The target is a pilus assembly protein from Balneolaceae.

Target sequence: MISTLIDAGPIIALFDKDDQYHHQVMDFMKNFRGRLVSTWAVLTEVSYMLDFNKQTQLDFIDWVGEGGIELFNLEQWQLTKVREIMYRYSDLPSDFADASLLATAEAKNIDSIISLDSDFAVYKLNSGKSLSNLLID

Starting binder sequence: GLEEVKEILKLFIELSKAMVKAIMKGESDFNAFFTYVTIVYLELRNVYDDMDNSGNPADEDDMKIVAAAINIIADIVAMSQEKVIEVYKLVYGN

This is the structural model for those sequences.
């Protein structure tokens, strides 16, 4: 079906019932039928942010391991693209995980993302277009 | 409470049938099914945790029912795509 990127914020919100966006993300994900794609950098960020509860971390890991998202493995040469992105948007609070998602979008021709971060509207793909954010505006 | 669990499971039965049917037609990816089952698991865990945090001993028997539901859903999360399809064909005649 349709492949869509997902960043750390929505995943954290899904697994943490005390997150302010928990119910919004839960409702969105119940109705989402596309294929979720993410990166190991995003997984690392989610695991770090969920370390307040071991079972929650394990539930997240189990979800990924059972096929909840597809992991795209950036190759070492693609770090040139990641570096370019991080340099281009150095004035924003972008990080390595954000850059890994943009590099993945280019490599897989993905044009949409599930994110709570409005800054994804600012990031431009090589086409000159931004990722379409399916969760917010 | 148990009324929340009832509503969660009723929706699960309805939507899982539609999702597996769409997967068998090639109209949906199995990953969407895993995500939905995970969401149901998380919802049931949230109900259990809320009952546990209340500390009401009258809820102990109900909490056992919720725990059993959690275990059933967790077993479904662990199923392969092939097994899920086999079970739905057995139950729904396709």
């Amino acid at each position: 079906m349709i492949s869509t990127l997902i960043d750390a914020g929505p995943i954290i919100a899904l697994f943490d019932k005390d997150d302010q966006y928990h119910h919004q993300v839960m409702d969105f994900m119940k109705n989402f039928r596309g294929r979720l794609v993410s990166t190991w950098a995003v997984l690392t960020e989610v695991s770090y942010m969920l370390d307040f509860n071991k079972q929650t971390q394990l539930d997240f890991i189990d979800w990924v391991g059972e096929g909840g998202i597809e992991l795209f493995n950036l190759e070492q040469w693609q770090l040139t693209k990641v570096r370019e992105i991080m340099y281009r948007y150095s004035d924003l609070p972008s990080d390595f995980a954000d850059a890994s998602l943009l590099a993945t979008a280019e490599a897989k021709n993905i044009d949409s993302i599930i994110s709570l971060d409005s800054d994804f509207a600012v990031y431009k793909l090589n086409s000159g277009k931004s990722l379409s954010n399916l969760l917010i505006d | 409470g148990l009324e929340e669990v009832k509503e969660i499971l009723k929706l699960f039965i309805e939507l899982s049938k539609a999702m597996v049917k769409a997967i068998m037609k090639g109209e949906s990816d199995f990953n969407a099914f895993f995500t939905y089952v995970t969401i149901v698991y998380l919802e049931l865990r949230n109900v259990y945790d809320d009952m546990d945090n209340s500390g009401n001993p009258a809820d102990e028997d109900d909490m056992k029912i919720v725990a059993a539901a959690i275990n059933i859903i967790a077993d479904i999360v662990a199923m392969s795509q092939e097994k899920v399809i086999e079970v739905y064909k057995l139950v729904y005649g396709n």

All structures and binding outcomes described here were computed, and none was measured.

## Mutant 1: positions 31 and 43

With leucine in place of Asn31 and tyrosine in place of Glu43, the binder was predicted to form its complex far less readily. Both sites lie on helix 2, where Asn31 had hydrogen-bonded to the backbone of target Gly67, and Glu43 had rested against target Met26 while pairing with target Lys30. Neither new side chain can reproduce its predecessor's polar interaction, but the mutant could not be placed reliably on the target, so the cause stayed uncertain. The starting design remained the reference, the best so far.

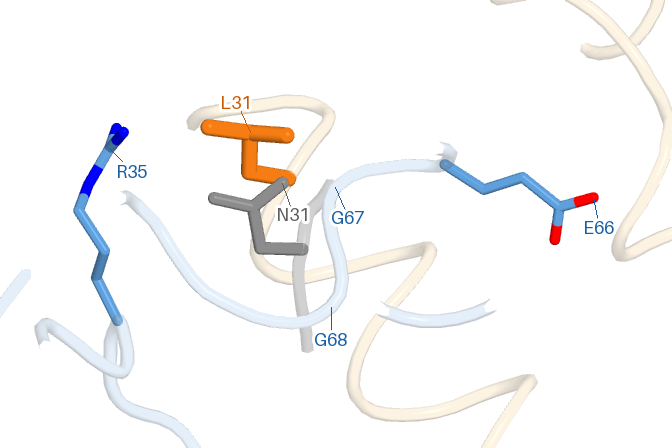
Leucine (orange) in place of binder Asn31 (gray), with target Arg35, Glu66, Gly67 and Gly68 in blue. In every panel, a dashed line is a polar contact in that particular model; some don't hold up in repeat predictions, and the text doesn't count them.

## Mutant 2: positions 41 and 42

Binding was modelled for histidine in place of Tyr41 and phenylalanine in place of Leu42, which together hurt it badly. In the reference, these helix 2 neighbours lay against target Asp59 and Phe15, respectively. No dependable arrangement of the complex emerged, and neither swap could be blamed alone. Both were dropped.

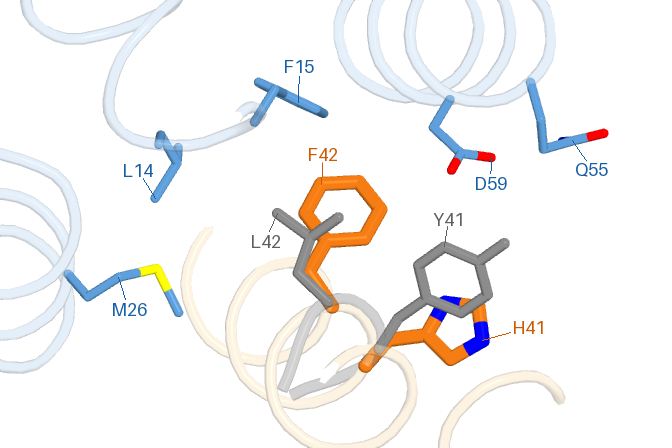
Histidine and phenylalanine in place of binder Tyr41 and Leu42, with target Leu14, Phe15, Met26 and Asp59.

## Mutant 3: positions 28 and 31

Leucine in place of Ser28, with serine in place of Asn31, stabilized the predicted complex. Ser28, in the loop before helix 2, had only grazed target Met1 and Arg33, whereas leucine settled against Arg33, plausibly using the arginine's nonpolar stem. Serine at 31 gave up the hydrogen bond to target Gly67 and kept only glancing contacts, so that bond was apparently dispensable. Whichever swap mattered more, both entered the new reference.

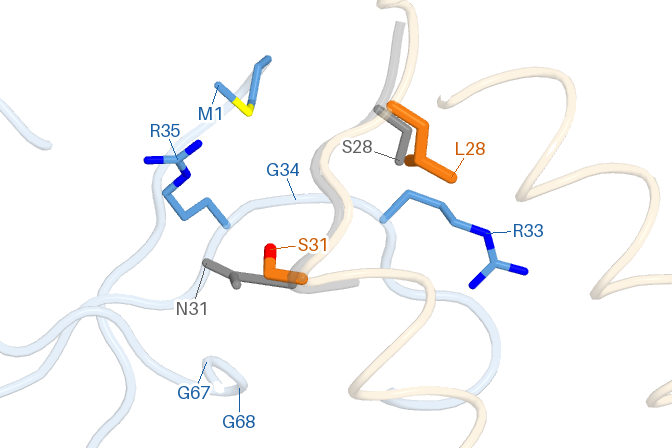
Leucine and serine in place of binder Ser28 and Asn31, with target Met1, Arg33, Arg35 and Gly67.

## Mutant 4: position 19

Given glutamate in place of Met19, the binder was expected to engage its target less readily. The helix 1 methionine had leaned on target Arg33, and glutamate made a salt bridge with the same residue. An exposed charge pair competes with water, and this one probably did not repay the lost nonpolar contact. Met19 stayed.

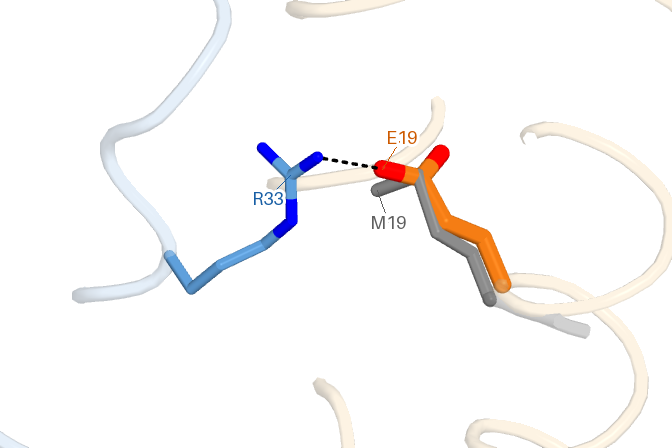
Glutamate in place of binder Met19, with target Arg33.

## Mutant 5: position 50

Glutamate in place of Asp50 neither helped nor hurt computed binding. The aspartate, late in helix 2, had formed a salt bridge with target Lys17, while the longer glutamate found no lasting partner. That bridge seemed to contribute little, and the reference was kept.

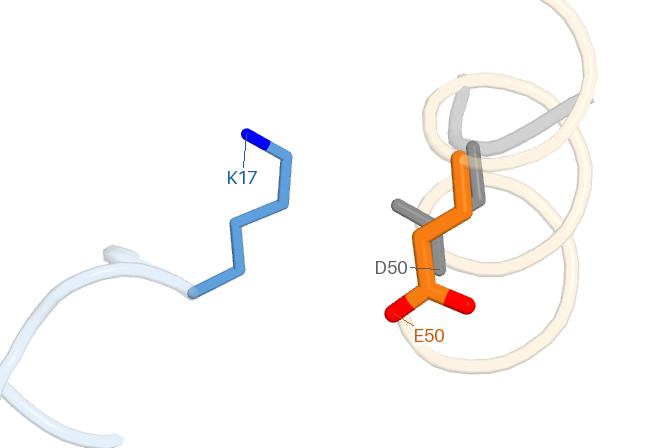
Glutamate in place of binder Asp50, with target Lys17.

## Mutant 6: position 34

Lysine in place of Phe34 made the modelled complex more stable. The ring on helix 2 had covered target Trp63, Glu66 and Gly67, and lysine retained only the Glu66 contact. A positive, flexible side chain may suit this acidic neighbour better than an aromatic one, although no salt bridge appeared. Lys34 was carried forward.

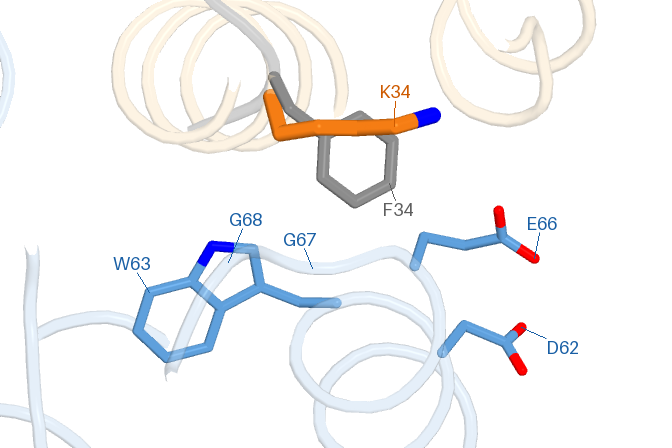
Lysine in place of binder Phe34, with target Asp62, Trp63, Glu66 and Gly67.

## Mutant 7: positions 28 and 42

With valine in place of Leu28 and phenylalanine in place of Leu42, the complex was predicted to form much less readily. The shorter valine lost target Arg33 and merely brushed target Met1. Phenylalanine touched target Phe15 and Asp59, but binder Thr38 and Tyr41 lost their respective contacts with those residues, while binder Thr35 gained a hydrogen bond to the backbone of target Gly68.

Phe42 had now featured in two large setbacks, suggesting that the ring crowds this patch, though it was never tested alone. Neither swap was kept.

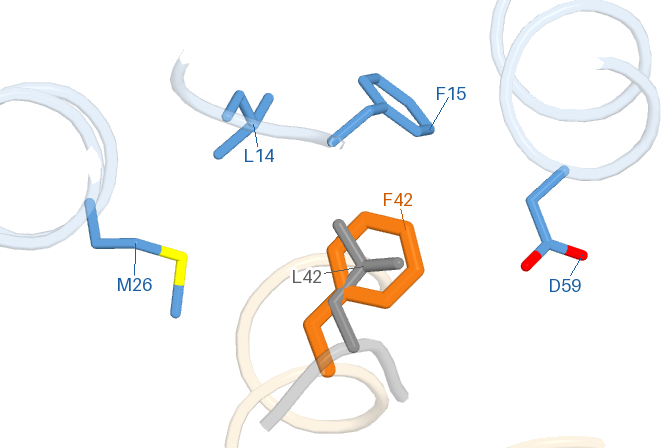
Phenylalanine in place of binder Leu42, with target Leu14, Phe15, Met26 and Asp59.

## Mutant 8: position 77

Binding was computed for lysine in place of Val77, and the swap helped. Valine, on helix 3, had made no persistent contact, whereas lysine reached across to form a salt bridge with target Glu66. Binder Lys34 also came to rest against target Gly67 and Gly68. The gain plausibly came from adding a complementary charge without sacrificing an existing contact. This mutant became the reference.

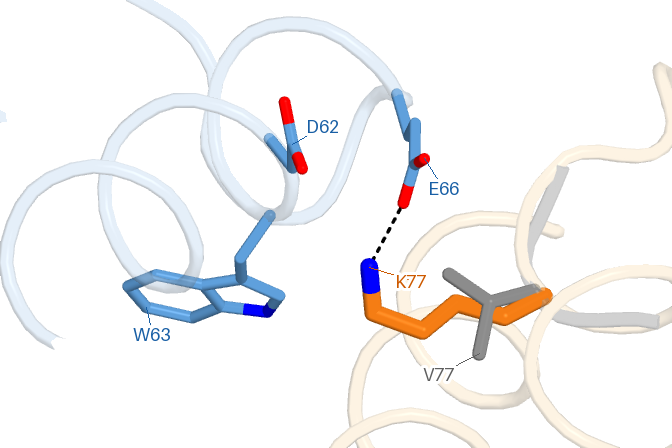
Lysine in place of binder Val77, with target Asp62, Trp63 and Glu66.

## Mutant 9: position 78

Serine in place of Ala78 left the predicted stability essentially unchanged. Both small side chains only skimmed target Glu66 from helix 3. Elsewhere, a salt bridge between binder Asp49 and target Lys17 disappeared at no evident cost. The reference kept its alanine.

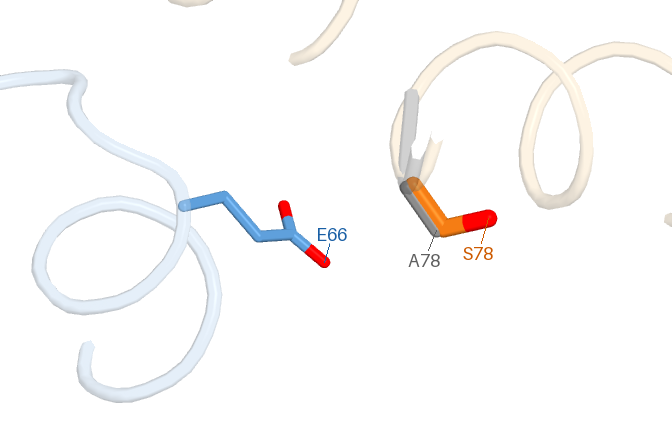
Serine in place of binder Ala78, with target Glu66.

## Mutant 10: positions 34 and 42

A binder carrying arginine in place of Lys34 and isoleucine in place of Leu42 was expected to associate less readily. Arginine added a hydrogen bond to the backbone of target Glu66 but lost target Gly68. Isoleucine held on to target Phe15 while exchanging target Leu14 for Met26, and binder Ile39 lost Leu14 too. Its branch near the backbone may fit this hydrophobic patch poorly, but arginine could also have been responsible. Both were discarded.

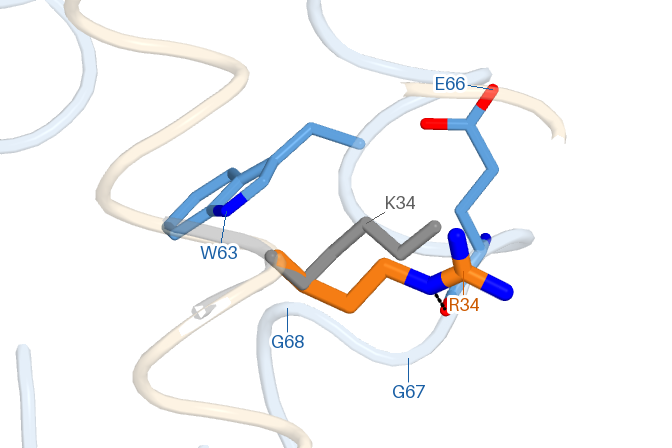
Arginine in place of binder Lys34, with target Trp63, Glu66, Gly67 and Gly68.

## Mutant 11: positions 26 and 45

Binding was modelled for proline in place of Gly26 and asparagine in place of Arg45, and came out about the same. Loop position 26 had no stable contact with the target in either form. On helix 2, asparagine forfeited the arginine's salt bridge to target Asp59, suggesting that the bridge mattered little, unless proline compensated. The reference stood.

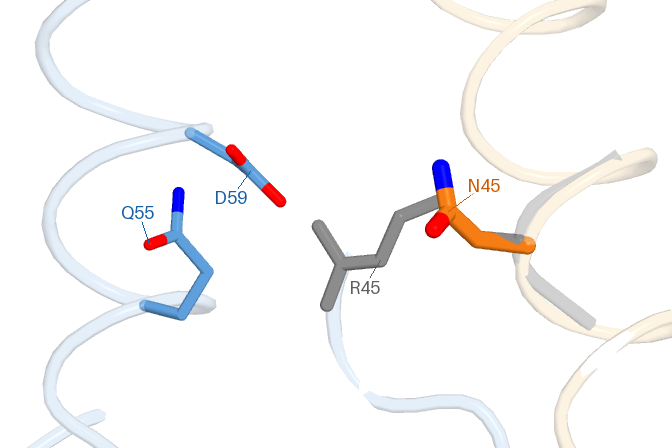
Asparagine in place of binder Arg45, with target Gln55 and Asp59.

## Mutant 12: position 29

Proline in place of Asp29 left the computed complex about as stable as before. The loop aspartate had touched target Met1 and paired with target Arg35. Proline lost the charge pair but lay against target Met1, Arg33, Gly34 and Arg35.

Binder Ser31, Thr35 and Leu42 also gained contacts, while binder Met19 left target Arg33 and binder Asn46 lost its hydrogen bond to target His22. Gains and losses may have cancelled, and Asp29 was retained.

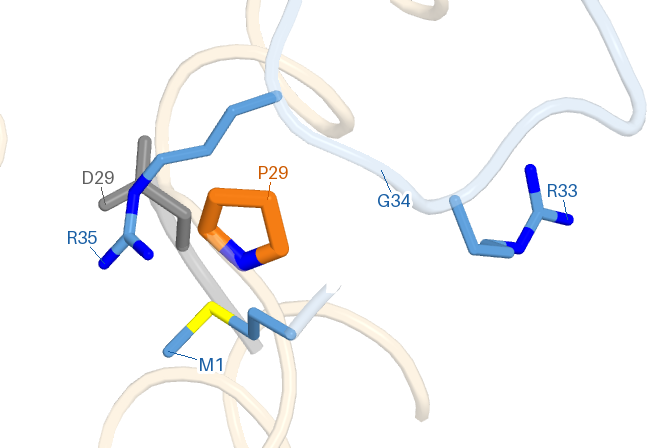
Proline in place of binder Asp29, with target Met1, Arg33, Gly34 and Arg35.

## Mutant 13: position 46

With tryptophan in place of Asn46, the complex was predicted to form about as readily. The helix 2 asparagine had touched target Lys17 and hydrogen-bonded to target His22. Tryptophan gave up that bond and spread over both residues and target Met26. Binder Leu42 picked up target Asp59, and binder Asp49 lost its bridge to target Lys17. The site seemed to have room for bulk without rewarding it, and the swap was not adopted.

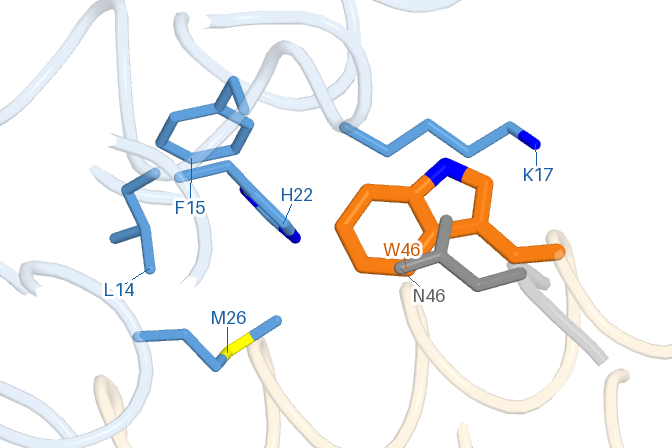
Tryptophan in place of binder Asn46, with target Lys17, His22 and Met26.

## Mutant 14: positions 53 and 77

Aspartate in place of Asn53, evaluated with arginine in place of Lys77, hurt predicted binding. Position 53, on helix 2, scarcely reached target Lys17 either way. Arginine switched the salt bridge from target Glu66 to target Asp59, and binder Lys34 slipped off target Gly67 and Gly68. Undoing the contacts that had arrived with Lys77 seemed the likelier cause, although the swaps were not separated. The reference was unchanged.

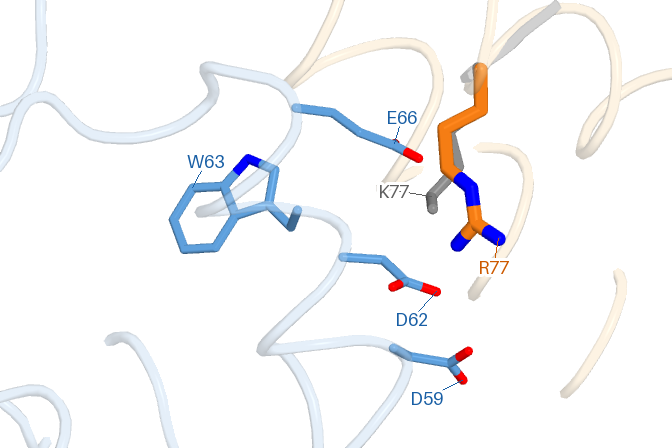
Arginine in place of binder Lys77, with target Asp59, Asp62, Trp63 and Glu66.

## Mutant 15: positions 15 and 39

Threonine in place of Leu15, together with valine in place of Ile39, stabilized the modelled complex. On helix 1, threonine made a faint contact with target Arg33 that leucine had lacked. On helix 2, valine kept target Met29 and Lys30 but no longer reached target Leu14 or Met26, and binder Lys34 lost target Gly68. These contacts did not explain the improvement, nor could either swap take sole credit. Both joined the reference.

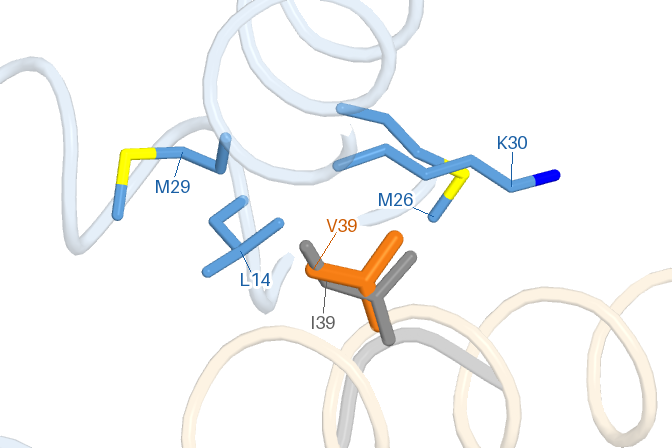
Valine in place of binder Ile39, with target Leu14, Met26, Met29 and Lys30.

## Mutant 16: positions 31 and 87

Given glycine in place of Ser31 and isoleucine in place of Val87, the binder was expected to bind about as readily. Glycine shed the serine's slight contacts with target Gly34 and Arg35 and still grazed target Gly67 and Gly68. Position 87, on helix 4, had no lasting target contact before or after. Neither swap was carried forward.

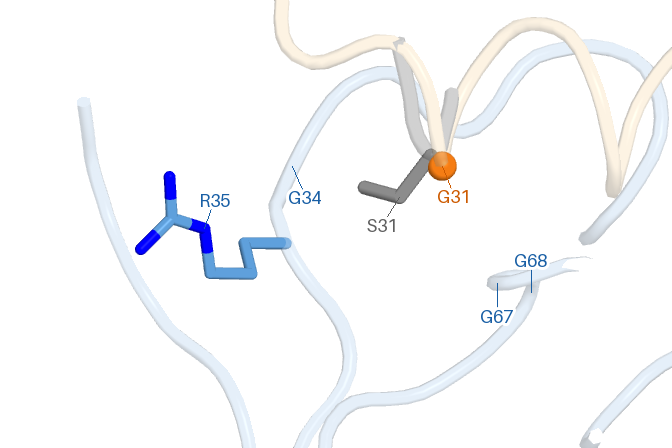
Glycine in place of binder Ser31, with target Gly34, Arg35, Gly67 and Gly68.

## Mutant 17: position 31

Binding was computed for glycine in place of Ser31 alone, which made no clear difference. The light contacts again narrowed to target Gly67 and Gly68. Binder Thr35 gained a hydrogen bond to the backbone of target Gly68, while binder Tyr41 lost both its hydrogen bond and its packing with target Asp59. The serine side chain appeared to add little, but it stayed in the reference.

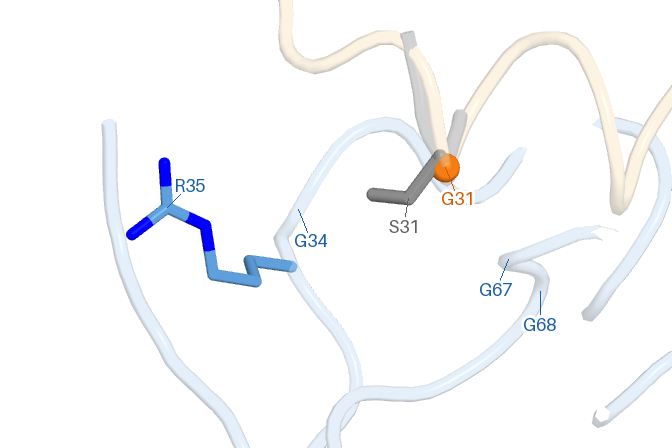
Glycine in place of binder Ser31, shown with target Gly34, Arg35, Gly67 and Gly68.

## Mutant 18: position 45

Asparagine in place of Arg45, now on its own, left predicted stability much as it was. The salt bridge to target Asp59 vanished again, along with binder Tyr41's hydrogen bond to that aspartate and binder Asn46's contact with target Lys17. With no second swap to compensate, this strengthened the case that the bridge was dispensable. The reference kept Arg45.

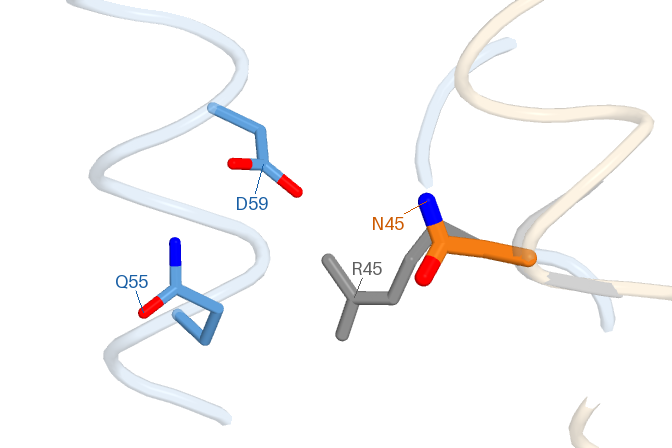
Asparagine in place of binder Arg45, shown with target Gln55 and Asp59.

## Mutant 19: position 78

With tyrosine in place of Ala78, the modelled complex formed about as readily. Where alanine had hardly reached target Glu66, tyrosine lay against it and target Asp62, hydrogen-bonding to the latter. Meanwhile, the salt bridge to Glu66 passed from binder Lys77 to binder Lys34, which lost target Gly67. The ring seemed to rearrange this patch without net benefit and was not kept.

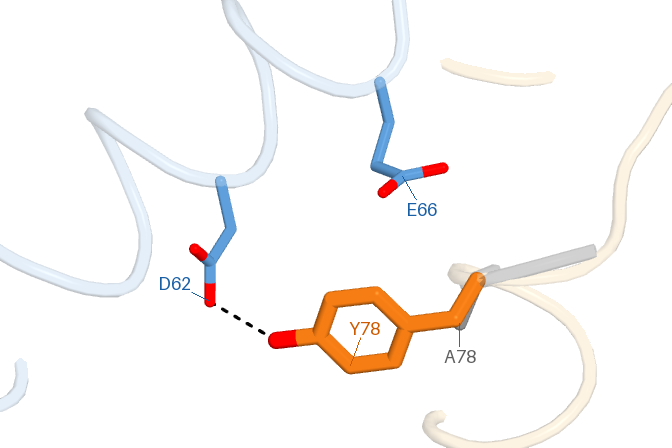
Tyrosine in place of binder Ala78, with target Asp62 and Glu66.

## The final design and the target's preferences

Mutant 15 was the best design overall, with far better predicted binding than the start and a confidently modelled interface. It differed from the start by carrying Thr15, Leu28, Ser31, Lys34, Val39 and Lys77.

Final binder sequence: GLEEVKEILKLFIETSKAMVKAIMKGELDFSAFKTYVTVVYLELRNVYDDMDNSGNPADEDDMKIVAAAINIIADIKAMSQEKVIEVYKLVYGN

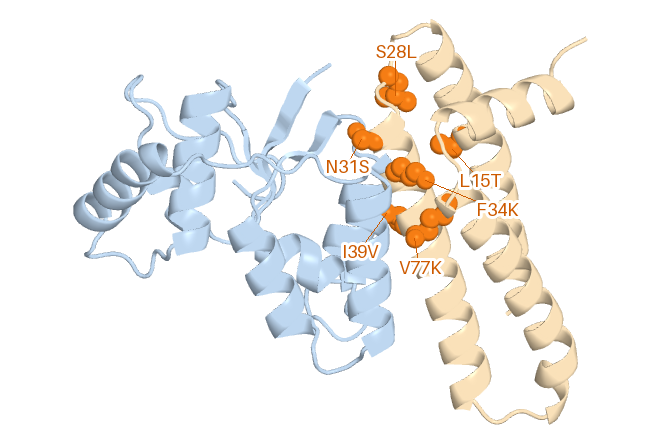
The final complex, with the target in pale blue, the binder in pale orange and side chains that differ from the start as orange spheres.

The predictions favored an interface carried by helix 2, with modestly sized side chains over the target's hydrophobic surface. Binder Thr35, Thr38, Val39 and Leu42 together covered target Leu14, Phe15, Met29 and Trp63, with Thr35 hydrogen-bonded to the tryptophan. Alongside them, binder Tyr36 and Glu43 engaged target Lys30, and binder Tyr41 met target Asp59. None of these positions was varied alone, so their individual roles remained inferences.

Near target Glu66, the predictions favored lysine at both binder positions 34 and 77, each supported by a single swap. Against target Arg33, they favored nonpolar side chains with some reach, namely Met19 and, less certainly, Leu28. Serine or glycine suited binder position 31, while positions 29, 45, 46, 50 and 78 tolerated the alternatives tried.

The predictions argued against glutamate at binder position 19 and, on the evidence of paired swaps only, against phenylalanine or isoleucine at 42, valine at 28, arginine at 77 and the replacements tried for Tyr41 and Glu43. An extra salt bridge or a larger contact surface did not by itself ensure better predicted binding.